Q: The target is a glutaredoxin domain-containing protein from a sponge (Porifera): MAAKELVDKILKENKVAVFSKSYCPYCKMAKASLNETGVKYYLMEMEDRPDCDAIQNYLAQLTGGRTVPRVFIGGVCIGGGSETQEMQRSGELVAKLKEVGAL

The starting minibinder is: SADERYFRWMSENMTEAEFEREVERMMAPFIENPAISDPEERAREEELAELYQKYKDEMLRRKRAR

Folding the sequences together gives this model.
């Protein structure tokens, strides 16, 4: 499955999706912030995937940033780890999750 | 770039623990000040994150490949 089709399918099927590499501190921050809300989310740890670069290239095209994490709520990228953590601190993360029906 | 040459040197000459510690030192200003309203600081943080991920991926591939 091409990277575009795979990512688009994941975003269509999941109200919350995180594209991540398990070693990355920012990915750990994003996951911790989401875990604090109790929300369920799709998680791709992509560092060992043969299509990792293709997925990151499409994510860059889609979001304007190639780095992980890329965090999507309701099919819209909210950013990476710093953005997710700041939204959690402010209460915006819970509000957004409720808006899309994920909480 | 000078940053990319430094990351390459680190990836070739440091242990994984040393690499992580040095990257943490370089990124500490962005972690200590998580306010993400300055576009230049965000761009700098993203540049370092890209280099970190590139060379960490390469270090892991070398460890697994023989």
């Amino acid at each position: 499955m091409a990277a575009k089709e795979l990512v688009d399918k994941i975003l269509k099927e999941n109200k919350v999706a995180v594209f991540s590499k398990s070693y990355c501190p920012y990915c750990k921050m994003a996951k911790a912030s989401l875990n604090e809300t109790g929300v369920k989310y799709y998680l791709m740890e992509m560092e060992d995937r043969p299509d990792c670069d293709a997925i990151q290239n499409y994510l860059a095209q889609l979001t304007g940033g190639r780095t992980v994490p890329r965090v999507f709520i309701g099919g819209v990228c909210i950013g990476g780890g710093s953005e997710t953590q700041e939204m959690q601190r402010s209460g915006e993360l819970v509000a957004k999750l409720k808006e899309v029906g994920a909480l | 770039s000078a940053d990319e040459r430094y990351f390459r040197w680190m990836s070739e000459n440091m242990t994984e623990a040393e690499f992580e510690r040095e990257v943490e030192r370089m990124m500490a200003p962005f972690i200590e000040n998580p306010a993400i309203s300055d576009p230049e600081e965000r761009a700098r943080e993203e540049e370092l994150a890209e280099l970190y991920q590139k060379y960490k991926d390469e270090m892991l591939r070398r460890k697994r490949a023989r």

Where does it sit?

A: The site includes the target's loop residues K21 and Y23, the adjoining helix with P25 and Y26, and a loop carrying T67 and V68. D48, S82 and E83 also belong to this target surface. The binder meets it mainly with helix 3, helped by helix 2. All structures and outcomes here are computed predictions, not measurements.

Q: Would D to E at position 57 make the binder better?

A: Probably not; it looks worse. The binder's D57, in helix 3, forms a salt bridge with target K21 and a hydrogen bond with target Y23. With glutamate, no reliable pose emerges. The charge is the same, so the extra carbon may misplace the carboxylate. The start remains the parent sequence, the best design so far, on which each step builds.

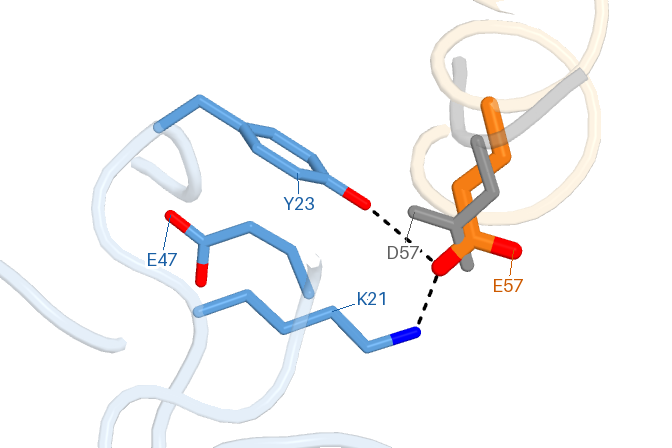
D to E at position 57, with the old side chain gray, the new one orange, and target K21, Y23 and E47 blue. Throughout, dashed lines are the polar contacts of just the one model drawn; only those that persist from model to model count as bonds in the text.

Q: What does L to F at position 60 do to target engagement?

A: Engagement is predicted to weaken. This helix 3 leucine rests against target Y23, whereas the mutant cannot be placed with confidence. A rigid ring may be too bulky here, and leucine stays.

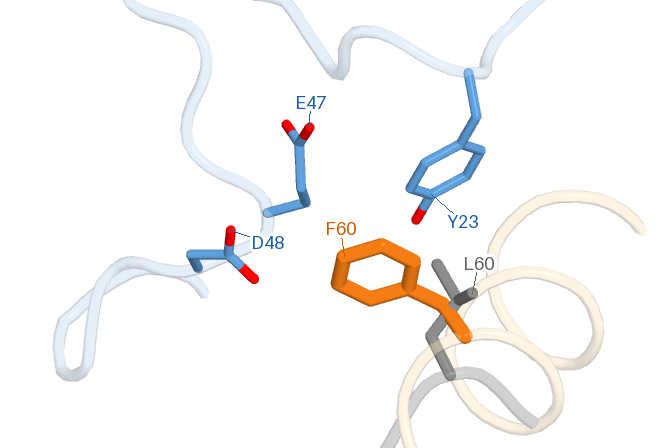
L to F at position 60, beside target Y23, E47 and D48.

Q: How would you characterise K to I at position 56?

A: Unfavourable: predicted binding suffers, so lysine stays. It lies against target Y23 from helix 3, and with isoleucine the pose becomes uncertain. A shorter, beta-branched side chain may cover that ring less well.

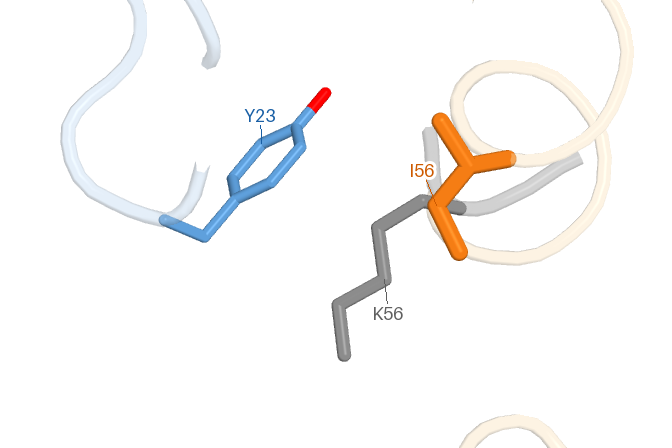
K to I at position 56, beside target Y23.

Q: Would E to Y at position 50 improve the binder?

A: Probably not; it looks unchanged. The helix 3 glutamate touches target T67, while tyrosine touches target R66 instead. It seems an even trade, and the parent sequence stands.

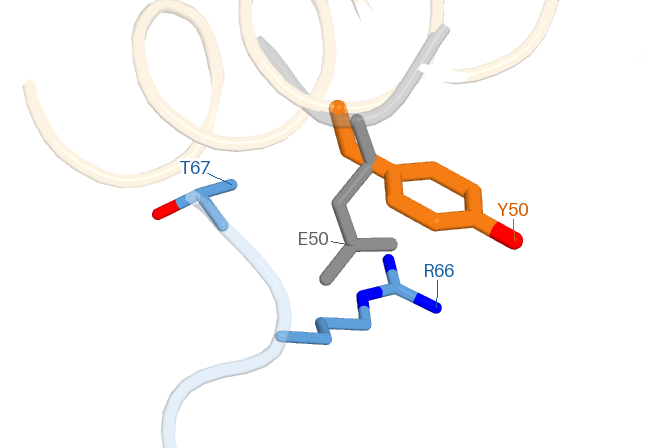
E to Y at position 50, with target R66 and T67.

Q: What do you predict for V to G at position 23?

A: Probably stronger engagement. Neither residue makes steady contact with the target from this helix 2 position, but the binder's E24, M27 and I31 all gain packing against target P25. Removing the side chain may let the helix settle closer, even though glycine usually destabilises helices. This becomes the parent sequence.

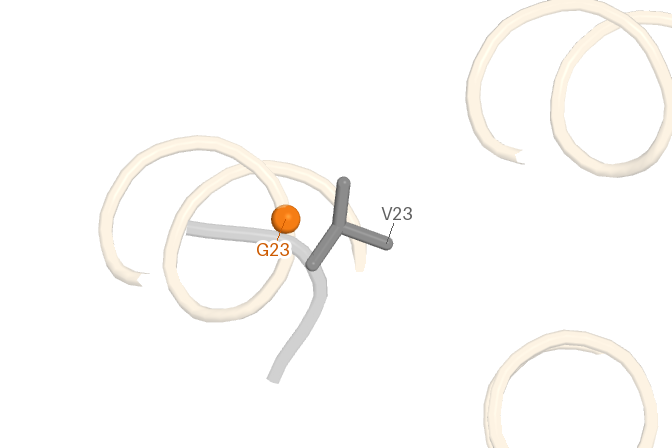
V to G at position 23, with no target residue near enough to draw.

Q: What is the effect of A to E at position 2?

A: Neutral: predicted binding is about the same. Neither side chain has a lasting target contact from this spot in helix 1, and the mutation is not kept.

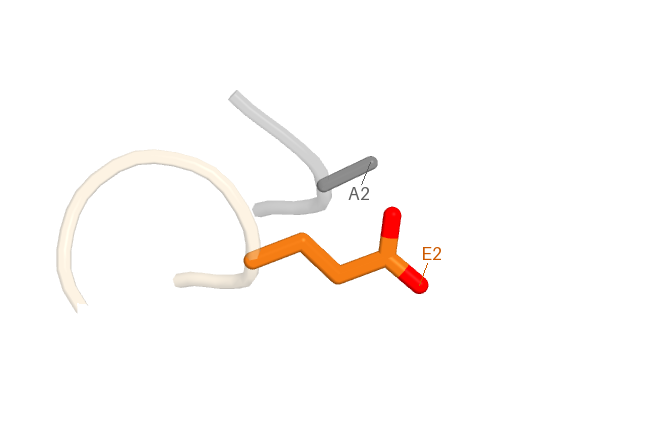
A to E at position 2, with no target residue within drawing range.

Q: Would it help to combine D to E at position 3, I to L at position 31 and K to Y at position 56?

A: Probably, yes, and all three carry forward. Position 3, in helix 1, has no steady target contact either way. In helix 2, isoleucine touches target P25, Y26 and M29, while leucine keeps just the first two. The new tyrosine meets target Y23 as lysine does, but offers an aromatic surface. The binder's E46 also gains a hydrogen bond to target T67. This step alone cannot apportion the credit.

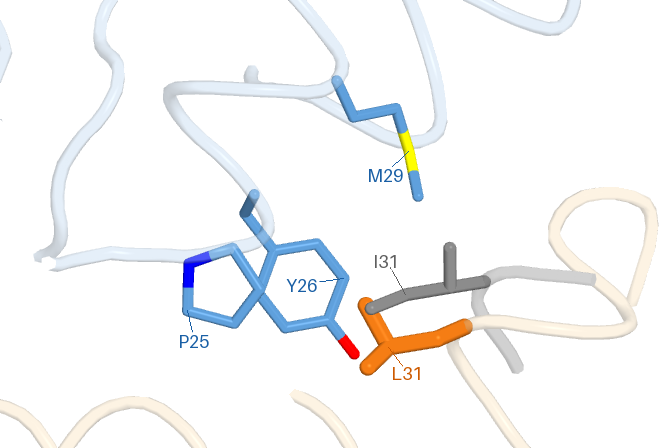
I to L at position 31, with target P25, Y26 and M29.

Q: What happens to engagement with E to I at position 46, A to M at position 49 and Y to Q at position 56?

A: It is predicted to be far weaker, so none is kept. All three lie in helix 3. Isoleucine loses glutamate's hydrogen bond and packing with target T67. Methionine keeps alanine's contact with target Y26 and adds T67, and glutamine still touches target Y23. New contacts from binder I36 to target S82 and binder R42 to target E83 do not compensate. The lost hydrogen bond or ring could be responsible, but neither is isolated.

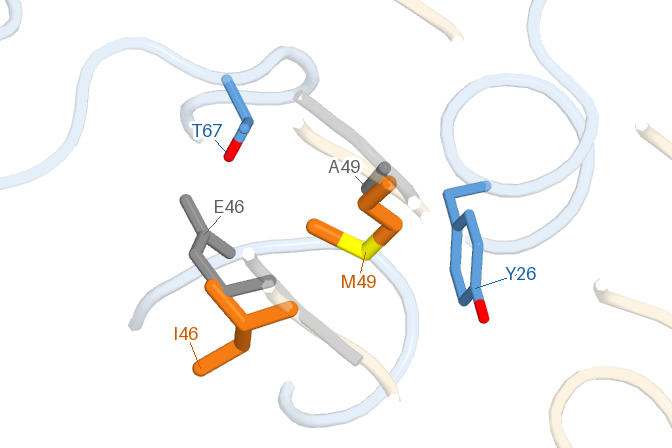
A to M at position 49 and E to I at position 46, with target Y26 and T67.

Q: How would you characterise L to I at position 31?

A: Unfavourable: modelled binding suffers. Isoleucine keeps target Y26 but trades P25 for M29. The design fares worse despite new salt bridges to target K28 and E83 and a hydrogen bond from binder Y52 to the backbone of target Y23. This reversal isolates position 31, suggesting that leucine's shape contributes to the earlier gain. Leucine stays.

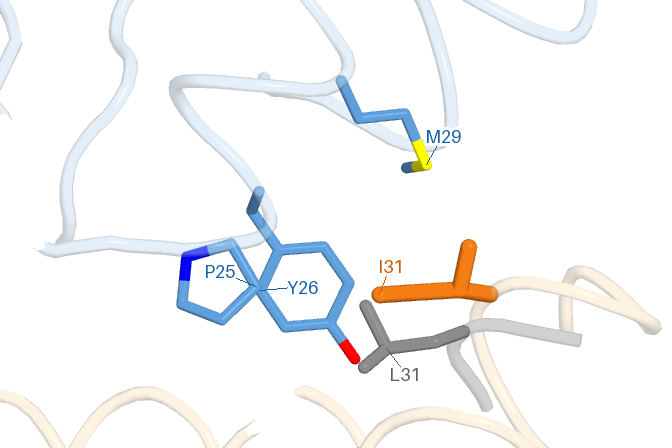
L to I at position 31, with target P25, Y26 and M29.

Q: Would E to F at position 50, Q to W at position 53 and R to M at position 64 make a better binder?

A: Probably not; it looks far worse, and the parent sequence stands. Of these helix 3 residues, E50 touches target T67, and R64 only grazes target E47 and D48. Binder Q53 nestles against target T67 and V68 and hydrogen-bonds to target Y23 and the V68 backbone. The mutant has no dependable pose. Tryptophan crowding that polar spot is plausible, though the other mutations may contribute.

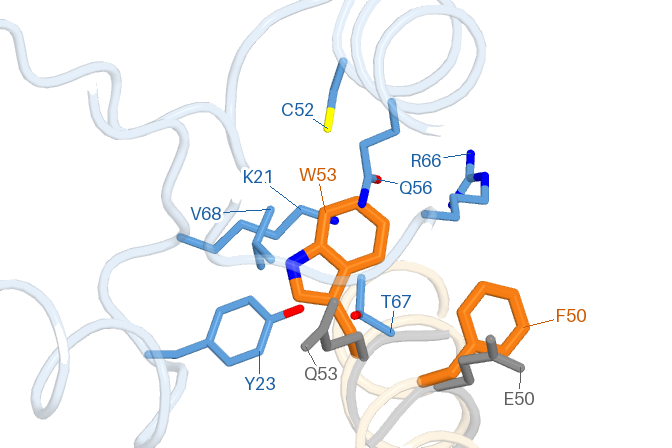
Q to W at position 53 and E to F at position 50, overlaid on the earlier design's pose, with target residues including Y23, R66, T67 and V68.

Q: What do you predict for Q to H at position 53 alone?

A: Probably weaker engagement, so glutamine stays. Histidine touches target Y23 and C24 but makes neither of glutamine's hydrogen bonds. Target T67 also loses its hydrogen bond from binder E46 and its packing with binder E50, while binder E20 and E24 gain contacts elsewhere. Glutamine's flexible amide seems to reach backbone groups that the ring cannot.

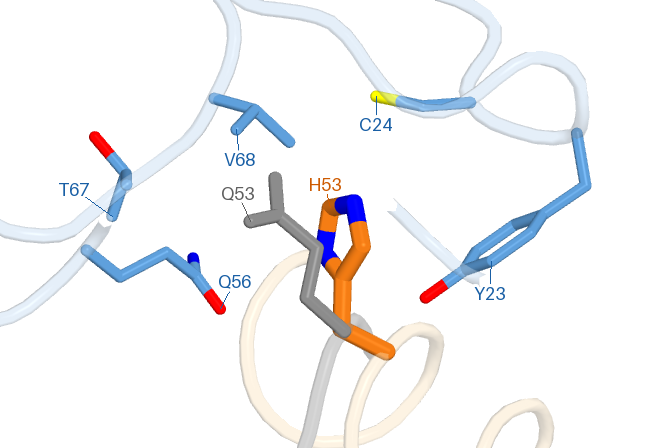
Q to H at position 53, with target Y23, C24, Q56, T67 and V68.

Q: What is the effect of E to D at position 24, E to R at position 45 and Y to P at position 56?

A: Strongly unfavourable: predicted binding suffers badly, and all three are dropped. In the parent sequence, E24 in helix 2 touches target P25, E45 in helix 3 hydrogen-bonds to target Y26 and S82, and Y56 leans on target Y23. The mutant's placement is unresolved. Proline may disrupt helix 3, and the charge reversal may undo those hydrogen bonds, but the causes cannot be separated.

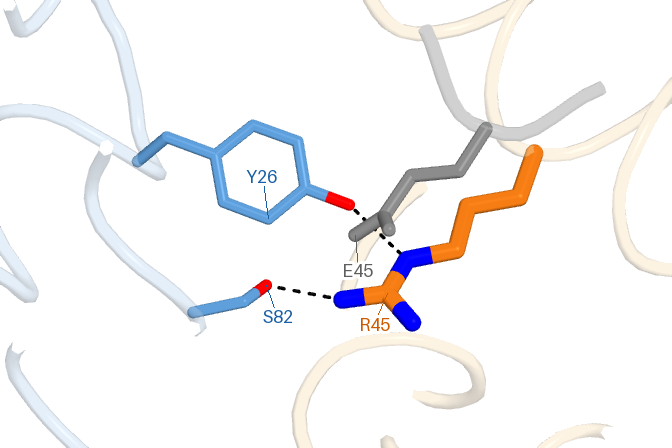
E to R at position 45, with target Y26 and S82.

Q: Would A to L at position 49 make the binder better?

A: Probably, yes, and by a large margin. Alanine touches only target Y26, whereas leucine spans Y26 and T67, presumably filling spare room with hydrophobic surface. Binder E46 gains a salt bridge with target R70, and binder Q53 shifts packing from target V68 to Y23 while keeping its hydrogen bonds. Methionine reaches the same pair as leucine in the earlier step, so either its shape fits less well or its companion mutations mask a benefit. Leucine joins the parent sequence.

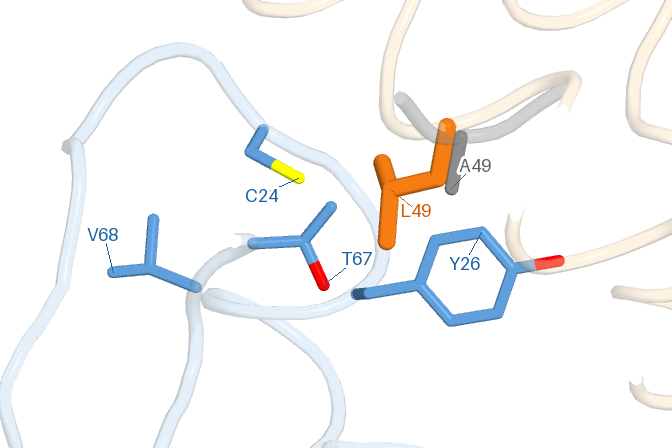
A to L at position 49, with target C24, Y26, T67 and V68.

Q: How does engagement respond to E to T at position 46, Q to E at position 53 and Y to I at position 56?

A: It is expected to weaken, so none carries forward. Threonine only brushes target T67, losing the hydrogen bond there and the salt bridge to target R70. The new glutamate keeps the bond to the target's V68 backbone and gains target K21 and Q56, but loses Y23. Isoleucine still contacts target Y23. The losses at binder position 46 may matter, though isoleucine at 56 is also suspect given its earlier result.

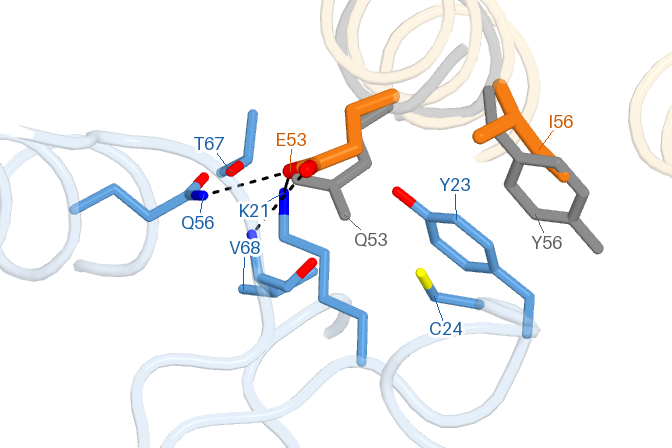
Q to E at position 53 and Y to I at position 56, with target residues including K21, Y23, Q56 and V68.

Q: How would you characterise L to F at position 31?

A: Unfavourable: computed binding suffers, and leucine stays. Phenylalanine keeps target P25 and Y26 and adds M29, and binder R42 gains a salt bridge to target E83. The contacts do not explain the decline, though, as with isoleucine, shape may matter more than reach.

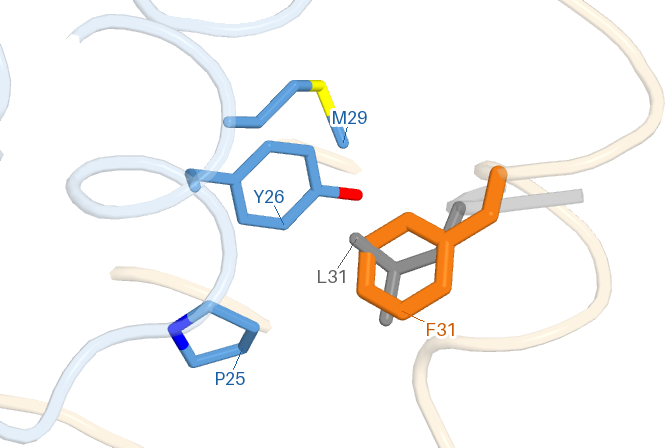
L to F at position 31, with target P25, Y26 and M29.

Q: Would R to H at position 61 help?

A: Probably not; it looks unchanged. This helix 3 arginine forms a salt bridge with target D53, while histidine has no steady partner, so that bridge seems to contribute little. The parent sequence stands.

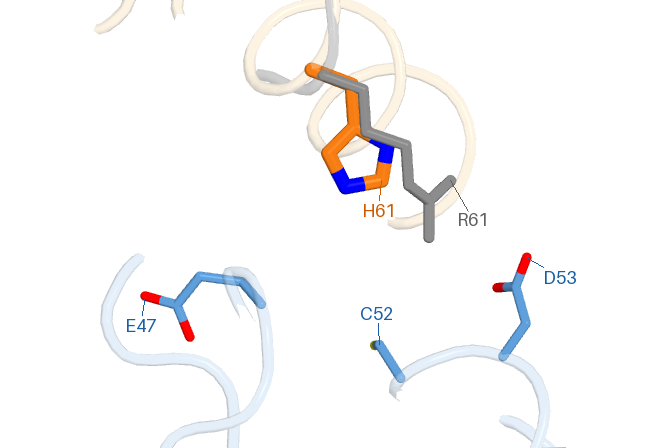
R to H at position 61, with target E47, C52 and D53.

Q: Which design comes out best overall?

A: The one from the step that places leucine at position 49: SAEERYFRWMSENMTEAEFEREGERMMAPFLENPAISDPEERAREEELLELYQKYYDEMLRRKRAR

It carries D to E at position 3, V to G at position 23, I to L at position 31, A to L at position 49 and K to Y at position 56. It is predicted to be far better than the start, with a confidently modelled interface.

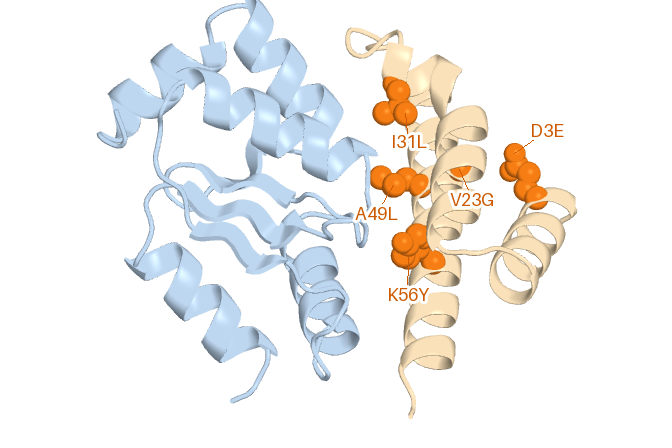
The whole final complex, with the target pale blue, the binder pale orange and side chains that differ from the start as orange spheres.

Q: What does this target want from a binder?

A: The predictions favour well-fitted hydrophobic packing around target P25, Y26 and T67, with leucines at binder positions 31 and 49. Glycine at binder position 23 appears to help indirectly. Binder Y52, Y56 and L60 surround target Y23, although the benefit of Y56 is never isolated.

They also favour polar groups of the appropriate reach: binder Q53 for the target's V68 backbone, and binder D57 for target K21 and Y23. Binder E45, facing target Y26 and S82, and binder E46, facing target T67 and R70, look worth keeping, but that evidence comes from combined mutations.

On the binder, the predictions argue against isoleucine or phenylalanine at 31, histidine at 53, isoleucine at 56, glutamate at 57 and phenylalanine at 60. Positions 2, 50 and 61 tolerate the single mutations tried. Fit around target Y23, Y26 and T67 appears to count for more than extra salt bridges elsewhere.